# Reading an antibody interface on a MarR family regulator

The surface this antibody covers is a mostly helical patch on a MarR family winged helix-turn-helix transcriptional regulator from Pseudomonadota. It combines leucines, a phenylalanine and a valine with short loops and several charged side chains.

Target sequence: MPNQNRTPTRREVGQQLSFALYSAANRMARLHKPLLEPFGLTFPQYLVMLELFSAAPRAVGDLGTKLGMDTGTITPLLKRLELLGVATRTRDRTDERRVLVALSATGEALRHELWG

Starting antibody Fv: VH: EVQLQESGPSLVKPSQTLSLTCSVTGDSDIKNFISWIRKFPGNKLEYMGYIVFRDRTKYHPSLKSRISITRDTSKNQHYLQLSSVTTEDTATYYCANLDLDYWGEGTLVTVSA VL: DIVLTQSPATLSVTPGDSVSLSCRASQSIDSDLHWYQQKSHESPRLLIKYASNLVSGIPSRFSGSGSGTDFTLSINSVETEDFGMYFCQQDDGTPFTFGGGTKLEIK

A model of the two together, with the target as the first chain:
């Protein structure tokens, strides 16, 4: 019989941590669904809104870095926020390779509902 | 699974108001936010507008004076009204979700005297 | 308005041929270009999101490429069920617009 009392290896601990983080992230998303559903926001989109409440305007690249998202992941999230009318994206006048994200008046009005 | 179904009259006289209903079934978060699209004879597609939370709407600029998109979330229904129609409004009308990956079957509306 | 110009207007092919359909935007729309198929008496069916992302359930013979202003939908080895209309659509700027379509028909 394998030794059932052995200390877990670093790989075994890492695998258990990965599963725990995955489960916790899913539970956090479910917990927020009643708050977000009336606005049509997913949990990642909610996190983007929170970052924009904290500091806007932001370059898309900087926002992605802060949230741990590459361009292919964050761009669709931002386009949904624009579709909902809560955010805008504009080219940076000083560097047209950069896109700046800001809250619209509608998005700012959600601050107390989403942070409260 | 999400299903969308357009309904309403197939014939409307010029100067009247075209009124269509989109009924949404299925367990999905898309049921509250709907787009309307129409396809003219000759295969030209036009995105007409959409409705999102708190009944916020966005309309195609050329339709803004004549279009109304509304909803009744308790019935899972969305409504399109287009006033002062002309024969140029003859088209197949679709409702779809915001991402345009679920479409209704479409309903042909003919505007004729 | 952002104009999407599709070419050719009609493409006549034999099943088994490989084809490419073009969509050109009047200004850069980055990768915000989506491709739809519409067969006779059917609703539009989404094939490709964001220029190159194949939608789940769409056959792998379909692929998309491009960014900026020039986009291509490719069908490798056309099958008989592929004949119909193909539309590109952009959601980079309002109003959202569709291309004029390419009719894919049997030769």
């Amino acid at each position: 019989m394998p030794n059932q009392n052995r200390t877990p290896t670093r790989r075994e601990v890492g695998q258990q941590l990965s599963f725990a983080l995955y489960s916790a992230a899913n539970r956090m998303a479910r917990l927020h669904k009643p708050l977000l559903e009336p606005f049509g926001l997913t949990f990642p989109q909610y996190l983007v809104m929170l970052e924009l409440f904290s500091a806007a305007p932001r370059a898309v690249g900087d926002l992605g870095t802060k949230l741990g998202m590459d361009t292919g992941t964050i761009t669709p999230l931002l386009k949904r926020l624009e579709l909902l009318g809560v955010a805008t994206r504009t080219r940076d006048r000083t560097d047209e390779r950069r896109v700046l994200v800001a809250l619209s008046a509608t998005g700012e009005a959600l601050r107390h509902e989403l942070w409260g | 699974e999400v299903q969308l179904q357009e309904s309403g009259p197939s014939l409307v006289k010029p100067s009247q108001t075209l009124s269509l209903t989109c009924s949404v079934t299925g367990d999905s978060d898309i049921k509250n936010f709907i787009s309307w699209i129409r396809k003219f004879p000759g295969n030209k597609l036009e995105y007409m507008g959409y409705i999102v939370f708190r009944d916020r709407t966005k309309y195609h600029p050329s339709l803004k004076s004549r279009i109304s998109i509304t909803r009744d979330t308790s019935k899972n229904q969305h409504y399109l009204q287009l006033s002062s129609v002309t024969t140029e409004d003859t088209a197949t009308y679709y409702c779809a979700n915001l991402d345009l990956d679920y479409w209704g079957e479409g309903t042909l509306v003919t505007v004729s005297a | 308005d952002i104009v999407l110009t599709q070419s050719p207007a009609t493409l006549s092919v034999t099943p088994g041929d490989s084809v490419s359909l073009s969509c050109r935007a009047s200004q850069s729309i980055d990768s915000d270009l989506h491709w739809y198929q519409q067969k006779s008496h059917e609703s539009p069916r989404l094939l490709i999101k964001y220029a190159s992302n194949l939608v789940s359930g769409i056959p792998s013979r379909f692929s998309g490429s491009g960014s900026g202003t020039d986009f291509t939908l490719s069908i490798n080895s056309v099958e008989t069920e592929d004949f119909g209309m193909y539309f590109c659509q952009q959601d980079d700027g309002t109003p959202f617009t569709f291309g004029g379509g390419t009719k894919l028909e049997i030769k």

Antibody residues are marked HC (heavy chain) or LC (light chain), and unmarked residues belong to the target. Numbering runs sequentially along each chain. Every structure and outcome here is computed, and none has been confirmed by experiment. Each candidate is built on and compared with the best design so far, called the reference.

## HC D99E and LC D32N

HC D99, in CDR-H3, forms a salt bridge with target R80, while LC D32, in CDR-L1, lies against K79 and pairs with its charge. The mutations render the antibody more potent in predicted binding, and this candidate becomes the reference.

HC E99 keeps the bridge and also packs against R80, plausibly thanks to its extra methylene. LC N32 only grazes K79 and R89, but LC D91 now rests on K79. HC F53 loses touch with L110. Either mutation could account for the gain.

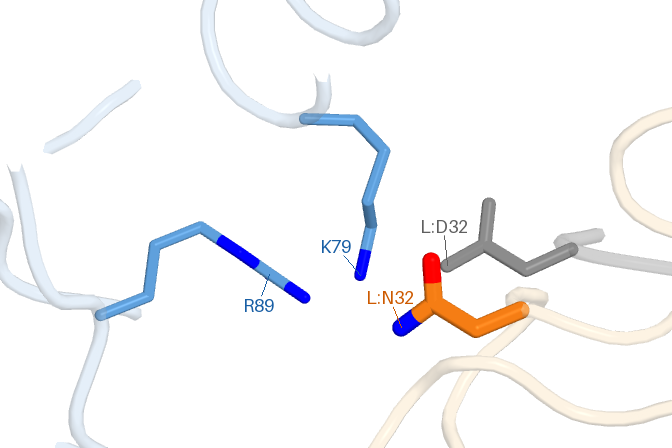
LC D32N beside target K79 and R89, with the old side chain gray, the new one orange and target residues blue. Throughout, dashed lines are the polar contacts of just the one model drawn; the text goes by what most predictions agree on, which may be fewer bonds.

## LC D91E and LC D92N

In CDR-L3, LC D91 holds target K79 through packing, a salt bridge and a backbone hydrogen bond, while LC D92 now just brushes K79 and R89. Predicted binding is impaired in this variant, so the reference stays.

LC E91 retains only the backbone hydrogen bond, and LC N92 hardly reaches K79. The lost bridge is a likely cost: keeping a charge does not guarantee keeping its geometry.

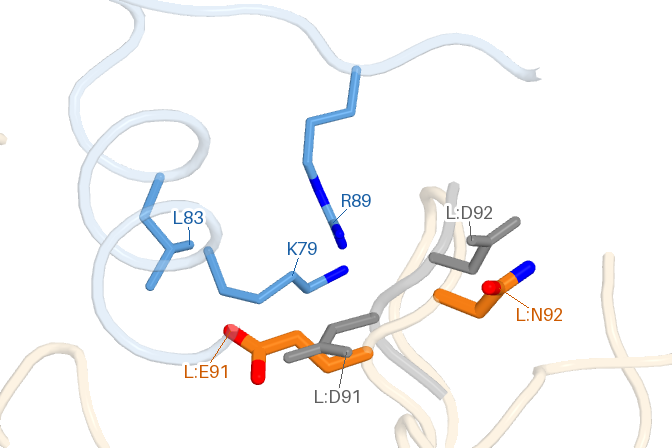
LC D91E and LC D92N near target K79, L83 and R89.

## HC R54I and LC Y50R

HC R54, in CDR-H2, makes a salt bridge to target E113, and LC Y50, in CDR-L2, leans on P76 and K79. Grafting these mutations onto the reference greatly loosens its modelled grip, and both are dropped.

The candidate cannot be placed reliably, so its contacts are unknown. Isoleucine cannot pair with E113, and an arginine near K79 may be repelled.

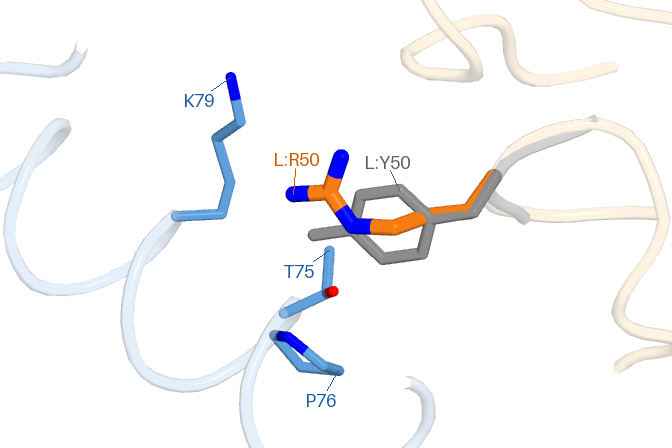
LC Y50R laid onto the reference pose, near target T75, P76 and K79.

## HC E99Y and LC N32E

HC E99 packs and pairs with target R80, whereas LC N32 sits at the fringe of K79 and R89. The mutations leave the antibody far less potent in predicted binding and are discarded.

No dependable complex emerges. Tyrosine removes a countercharge for R80, and an added acid on the light chain apparently cannot compensate.

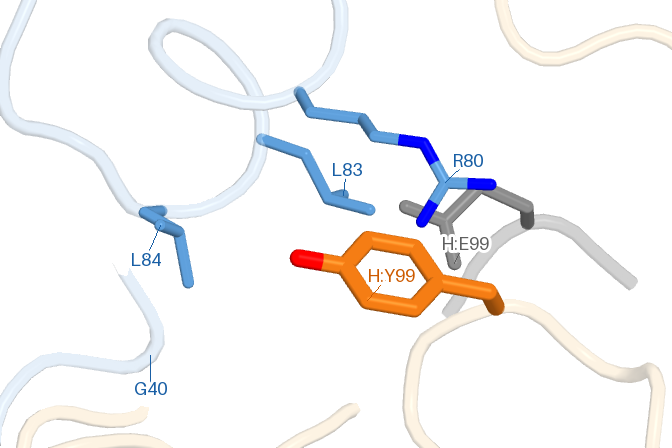
HC E99Y with target G40, R80, L83 and L84.

## HC F33V and HC L98F

HC F33, in CDR-H1, covers target F39, G40 and L84, and HC L98, in CDR-H3, meets L83. Binding-wise, the variant is predicted to be severely impaired, and the reference holds.

Its placement is too uncertain to read contacts from. Valine may leave a gap where the ring lay, while phenylalanine may crowd a space suited to leucine.

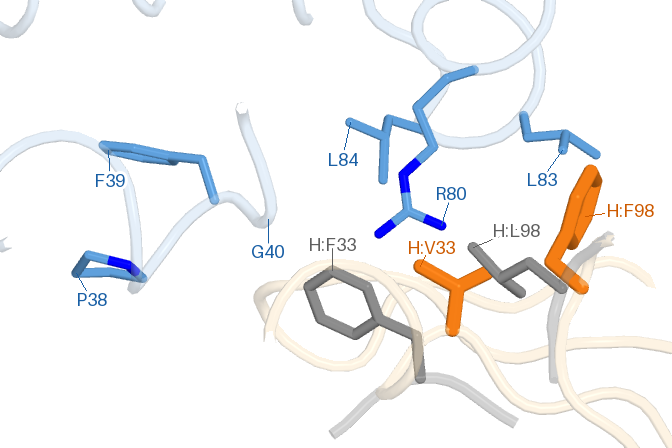
HC F33V and HC L98F laid onto the reference pose, around target F39, G40, L83 and L84.

## HC F53L and HC L98M

HC F53, in CDR-H2, nestles among target F39, L84, V86 and T106, while HC L98 touches L83. Adding this pair sharply weakens the predicted grip, so neither is kept.

There is no trustworthy pose to inspect. Both replacements are hydrophobic, which suggests that shape also matters at one or both sites.

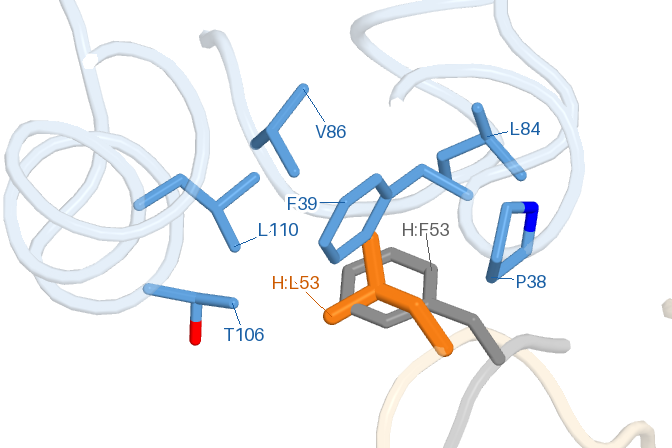
HC F53L among target F39, L84, V86, T106 and L110.

## LC Y50T and LC D91E

LC Y50 rests against target P76 and K79, and LC D91 bridges to the same lysine. The mutations make the antibody a less potent binder in the prediction, and the reference remains.

LC T50 makes no lasting contact, and LC E91 again keeps only its backbone hydrogen bond. HC E99 loses its packing on R80, although HC F53 regains L110. A weaker hold around K79 probably explains the decline.

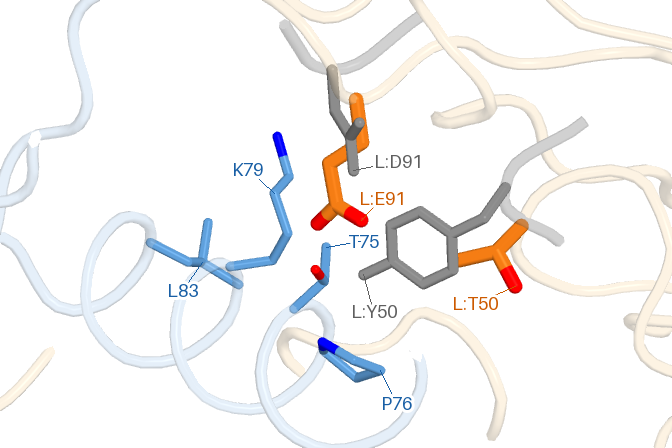
LC D91E and LC Y50T near target T75, P76, K79 and L83.

## HC F33V and HC F53I

Both phenylalanines contact target F39 and L84, with HC F33 also reaching G40 and HC F53 reaching V86 and T106. Computed binding is heavily impaired, and the candidate is set aside.

The antibody finds no convincing position. Smaller, beta-branched side chains probably cannot cover the surface that the flat rings span.

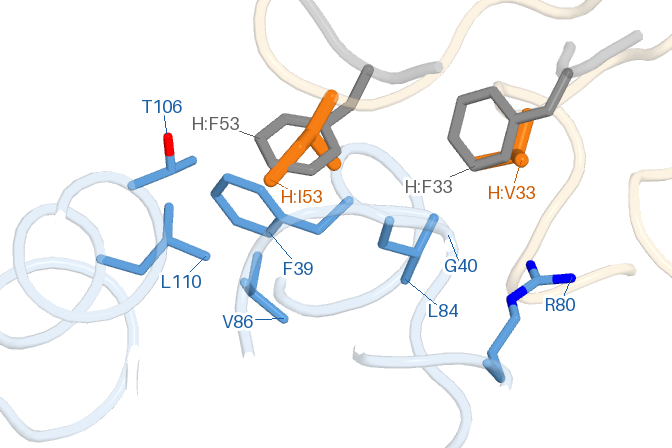
HC F53I and HC F33V facing target F39, G40, L84, V86 and T106.

## HC V52L and HC L98W

HC V52, in CDR-H2, sits against target L84, and HC L98 against neighbouring L83. Grafting in the larger side chains loosens the expected grip drastically, so the reference is retained.

The resulting arrangement is unreliable. One plausible reading is that the target's leucines are already closely fitted, and extra bulk forces the surfaces apart.

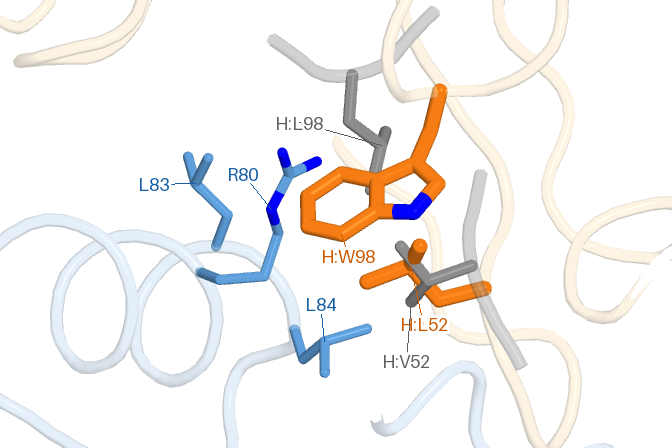
HC L98W and HC V52L beside target R80, L83 and L84.

## HC F33Y and HC R54K

HC F33 lies over target F39, G40 and L84, and HC R54 pairs with E113. These conservative mutations render the antibody less potent in modelled binding and are not carried forward.

HC Y33 keeps the packing and adds hydrogen bonds to the backbone of P38, F39 and G40. HC K54 preserves the bridge, and HC L98 gains contact with R80. These contacts do not explain the decline.

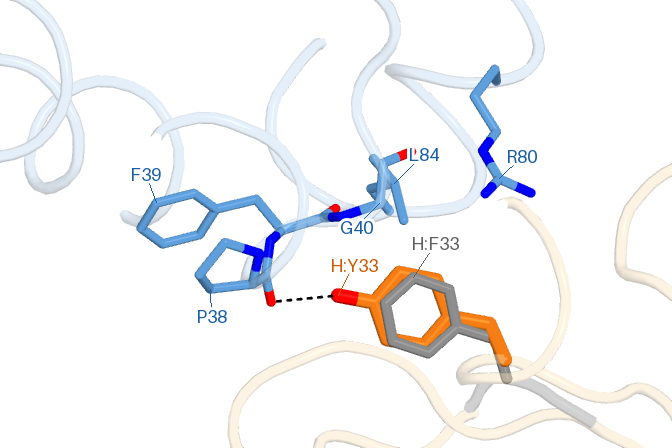
HC F33Y with target P38, F39, G40, R80 and L84.

## HC V52Y and HC E99I

HC V52 contacts target L84, while HC E99 lies along R80 and balances its charge. In predicted binding, the variant is strongly impaired, and the reference stands.

Its contacts cannot be assigned with confidence. Tyrosine may be too large for the valine's place, and isoleucine cannot form the bridge to R80.

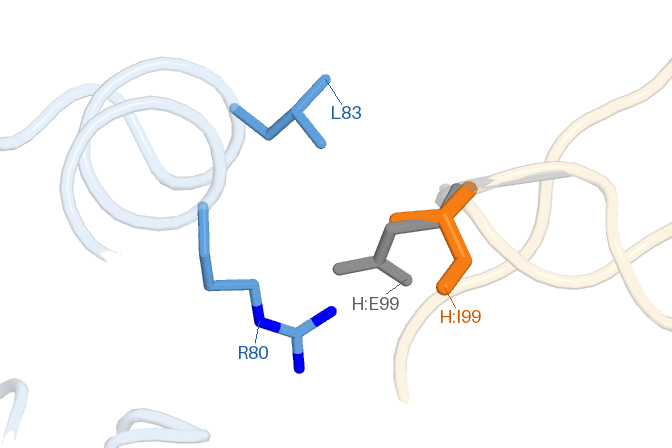
HC E99I laid onto the reference pose, beside target R80 and L83.

## HC F53I and HC R54F

HC F53 packs into target F39, L84, V86 and T106, next to the bridge from HC R54 to E113. Introducing both mutations greatly slackens the computed grip, and they are dropped.

No binding mode is well supported. A ring one position along apparently cannot replace the original combination of ring and positive charge.

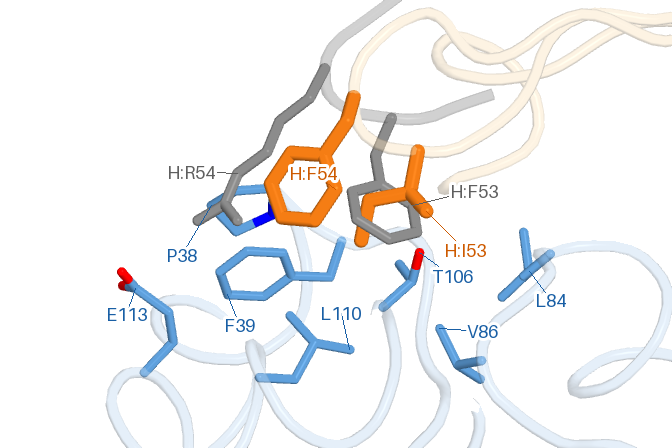
HC F53I and HC R54F near target F39, L84, V86, L110 and E113.

## HC K31I and HC F33H

In CDR-H1, HC K31 has no consistent target contact, while HC F33 covers F39, G40 and L84. The mutations render the antibody more potent in predicted binding, giving a new reference.

HC H33 packs against G40 and L84 and hydrogen-bonds to the backbone of F39 and G40. HC I31 remains out of steady contact. Nearby, HC D29 gains packing on T42 and a backbone hydrogen bond with R80, and HC N32 bonds to the backbone of E37, though LC D91 loses its packing on K79. The whole loop may be seated better, but neither mutation can be credited alone.

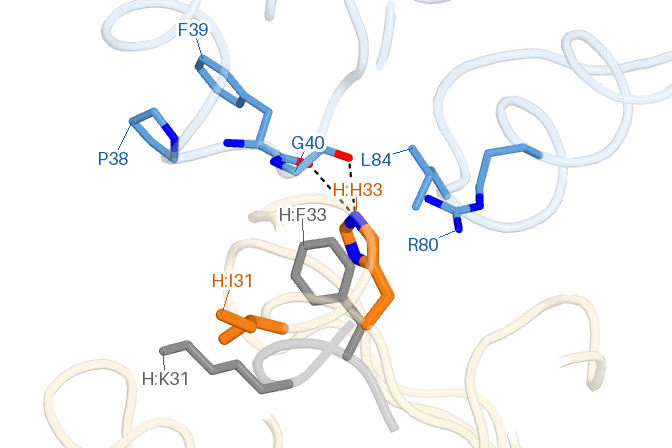
HC F33H and HC K31I with target P38, F39, G40, R80 and L84.

## HC D29Y and LC Y50M

HC D29, in CDR-H1, touches target T42 and R80, and LC Y50 lies on P76 and K79. Binding-wise, this variant is modelled as impaired, so the reference stays.

HC Y29 spreads over G40, L41, T42 and R80, adding a hydrogen bond to R80, and LC M50 moves to T75. HC S28 gains a bond to E37 and LC D91 repacks on K79, but HC N32 and HC H33 lose their bonds to the E37 and F39 backbone, respectively. The new contacts may displace more useful ones.

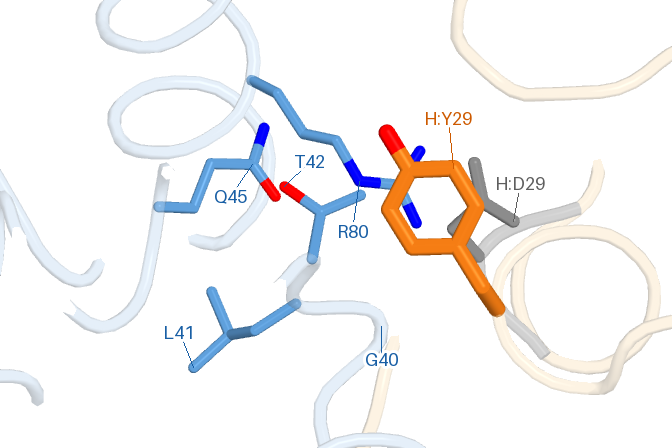
HC D29Y against target G40, L41, T42, Q45 and R80.

## HC R54F and LC F96Y

HC R54 bridges to target E113, and LC F96, in CDR-L3, presses on L83. Grafting the pair onto the reference loosens its predicted grip by a wide margin, and neither is kept.

HC F54 packs against F39 with no bridge to E113, while LC Y96 still meets L83. New contacts form at K79 and R80, but HC D29 loses T42 and its backbone bond with R80, and HC N32 loses its bond to E37. The missing charge pair is a likely cause, though the added hydroxyl may contribute.

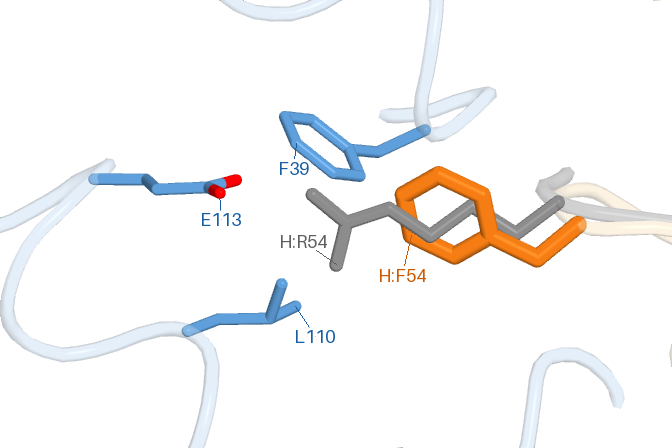
HC R54F near target F39, L110 and E113.

## HC I34L and LC G93P

Neither HC I34, in CDR-H1, nor LC G93, in CDR-L3, touches the target consistently. The mutations make the antibody more potent in computed binding, and the candidate becomes the reference.

The new residues also lack steady contacts, but others shift. Salt bridges form from HC D29 to R80 and from LC D92 to R89, and LC Y50 hydrogen-bonds to K79. HC D29 gives up T42 and its backbone bond with R80, and HC F53 leaves L84. The effect is presumably indirect: proline may stiffen its loop, and leucine may adjust the packing beneath CDR-H1.

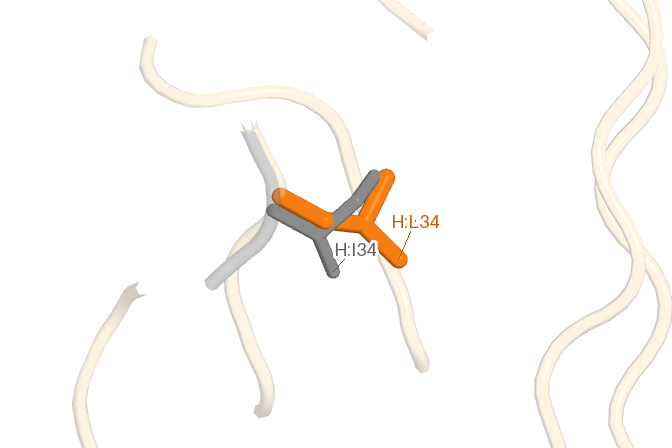
HC I34L, with no target residue close enough to be drawn.

## HC Y50H and HC L98W

HC Y50, in CDR-H2, packs against target L83 and hydrogen-bonds to its backbone, while HC L98 contacts R80 and L83. Predicted binding is severely impaired, and the reference is kept.

The complex is too uncertain to interpret. Histidine may fall short of the L83 backbone, and tryptophan may not fit the space leucine occupies.

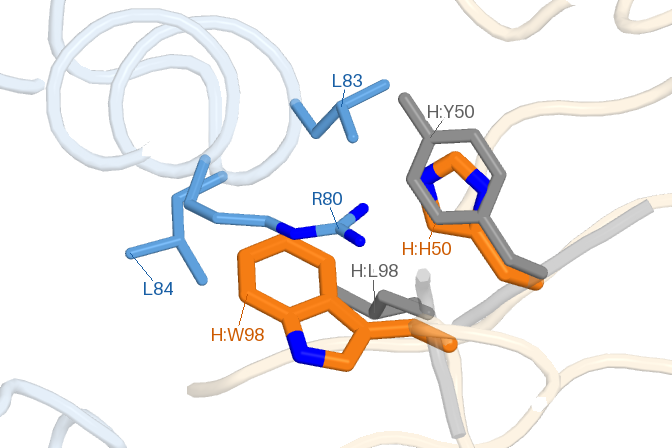
HC L98W and HC Y50H around target R80, L83 and L84.

## The resulting design and what the target wants

The best design carries HC K31I, HC F33H, HC I34L, HC D99E, LC D32N and LC G93P. It is predicted to bind far better than the starting antibody, with a confidently modelled interface.

Final sequence: VH: EVQLQESGPSLVKPSQTLSLTCSVTGDSDIINHLSWIRKFPGNKLEYMGYIVFRDRTKYHPSLKSRISITRDTSKNQHYLQLSSVTTEDTATYYCANLELDYWGEGTLVTVSA VL: DIVLTQSPATLSVTPGDSVSLSCRASQSIDSNLHWYQQKSHESPRLLIKYASNLVSGIPSRFSGSGSGTDFTLSINSVETEDFGMYFCQQDDPTPFTFGGGTKLEIK

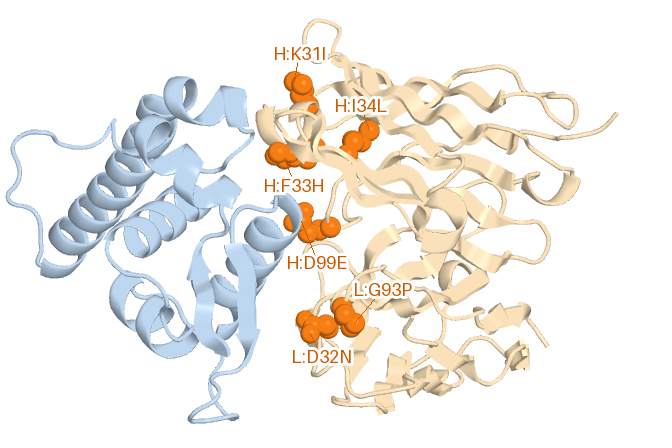
The whole final complex, with the target pale blue, the antibody pale orange and side chains that differ from the start as orange spheres.

The predictions favor a closely fitted hydrophobic centre. HC Y50, HC L98 and LC F96 surround target L83, the small HC V52 meets L84, and the ring of HC F53 covers F39, V86 and L110. Beside them, HC H33 offers a compact polar ring to the backbone of F39 and G40, while HC S28 and HC N32 engage E37.

Around that centre, they favor complementary charges with suitable reach: HC R54 for E113, HC D29 and HC E99 for R80, LC D91 for K79, and LC D92 for R89. LC N32 and the aromatic LC Y50 add hydrogen bonds to K79. Loop positions that make no contact also deserve attention.

Because mutations come in pairs, the warnings about single positions are inferences. The predictions disfavor candidates that enlarge HC V52, replace HC L98, put valine at HC position 33, remove the ring of HC F53 or LC Y50, neutralize HC R54 or HC E99, or lengthen LC D91. They also caution against choosing a side chain simply because it adds contacts.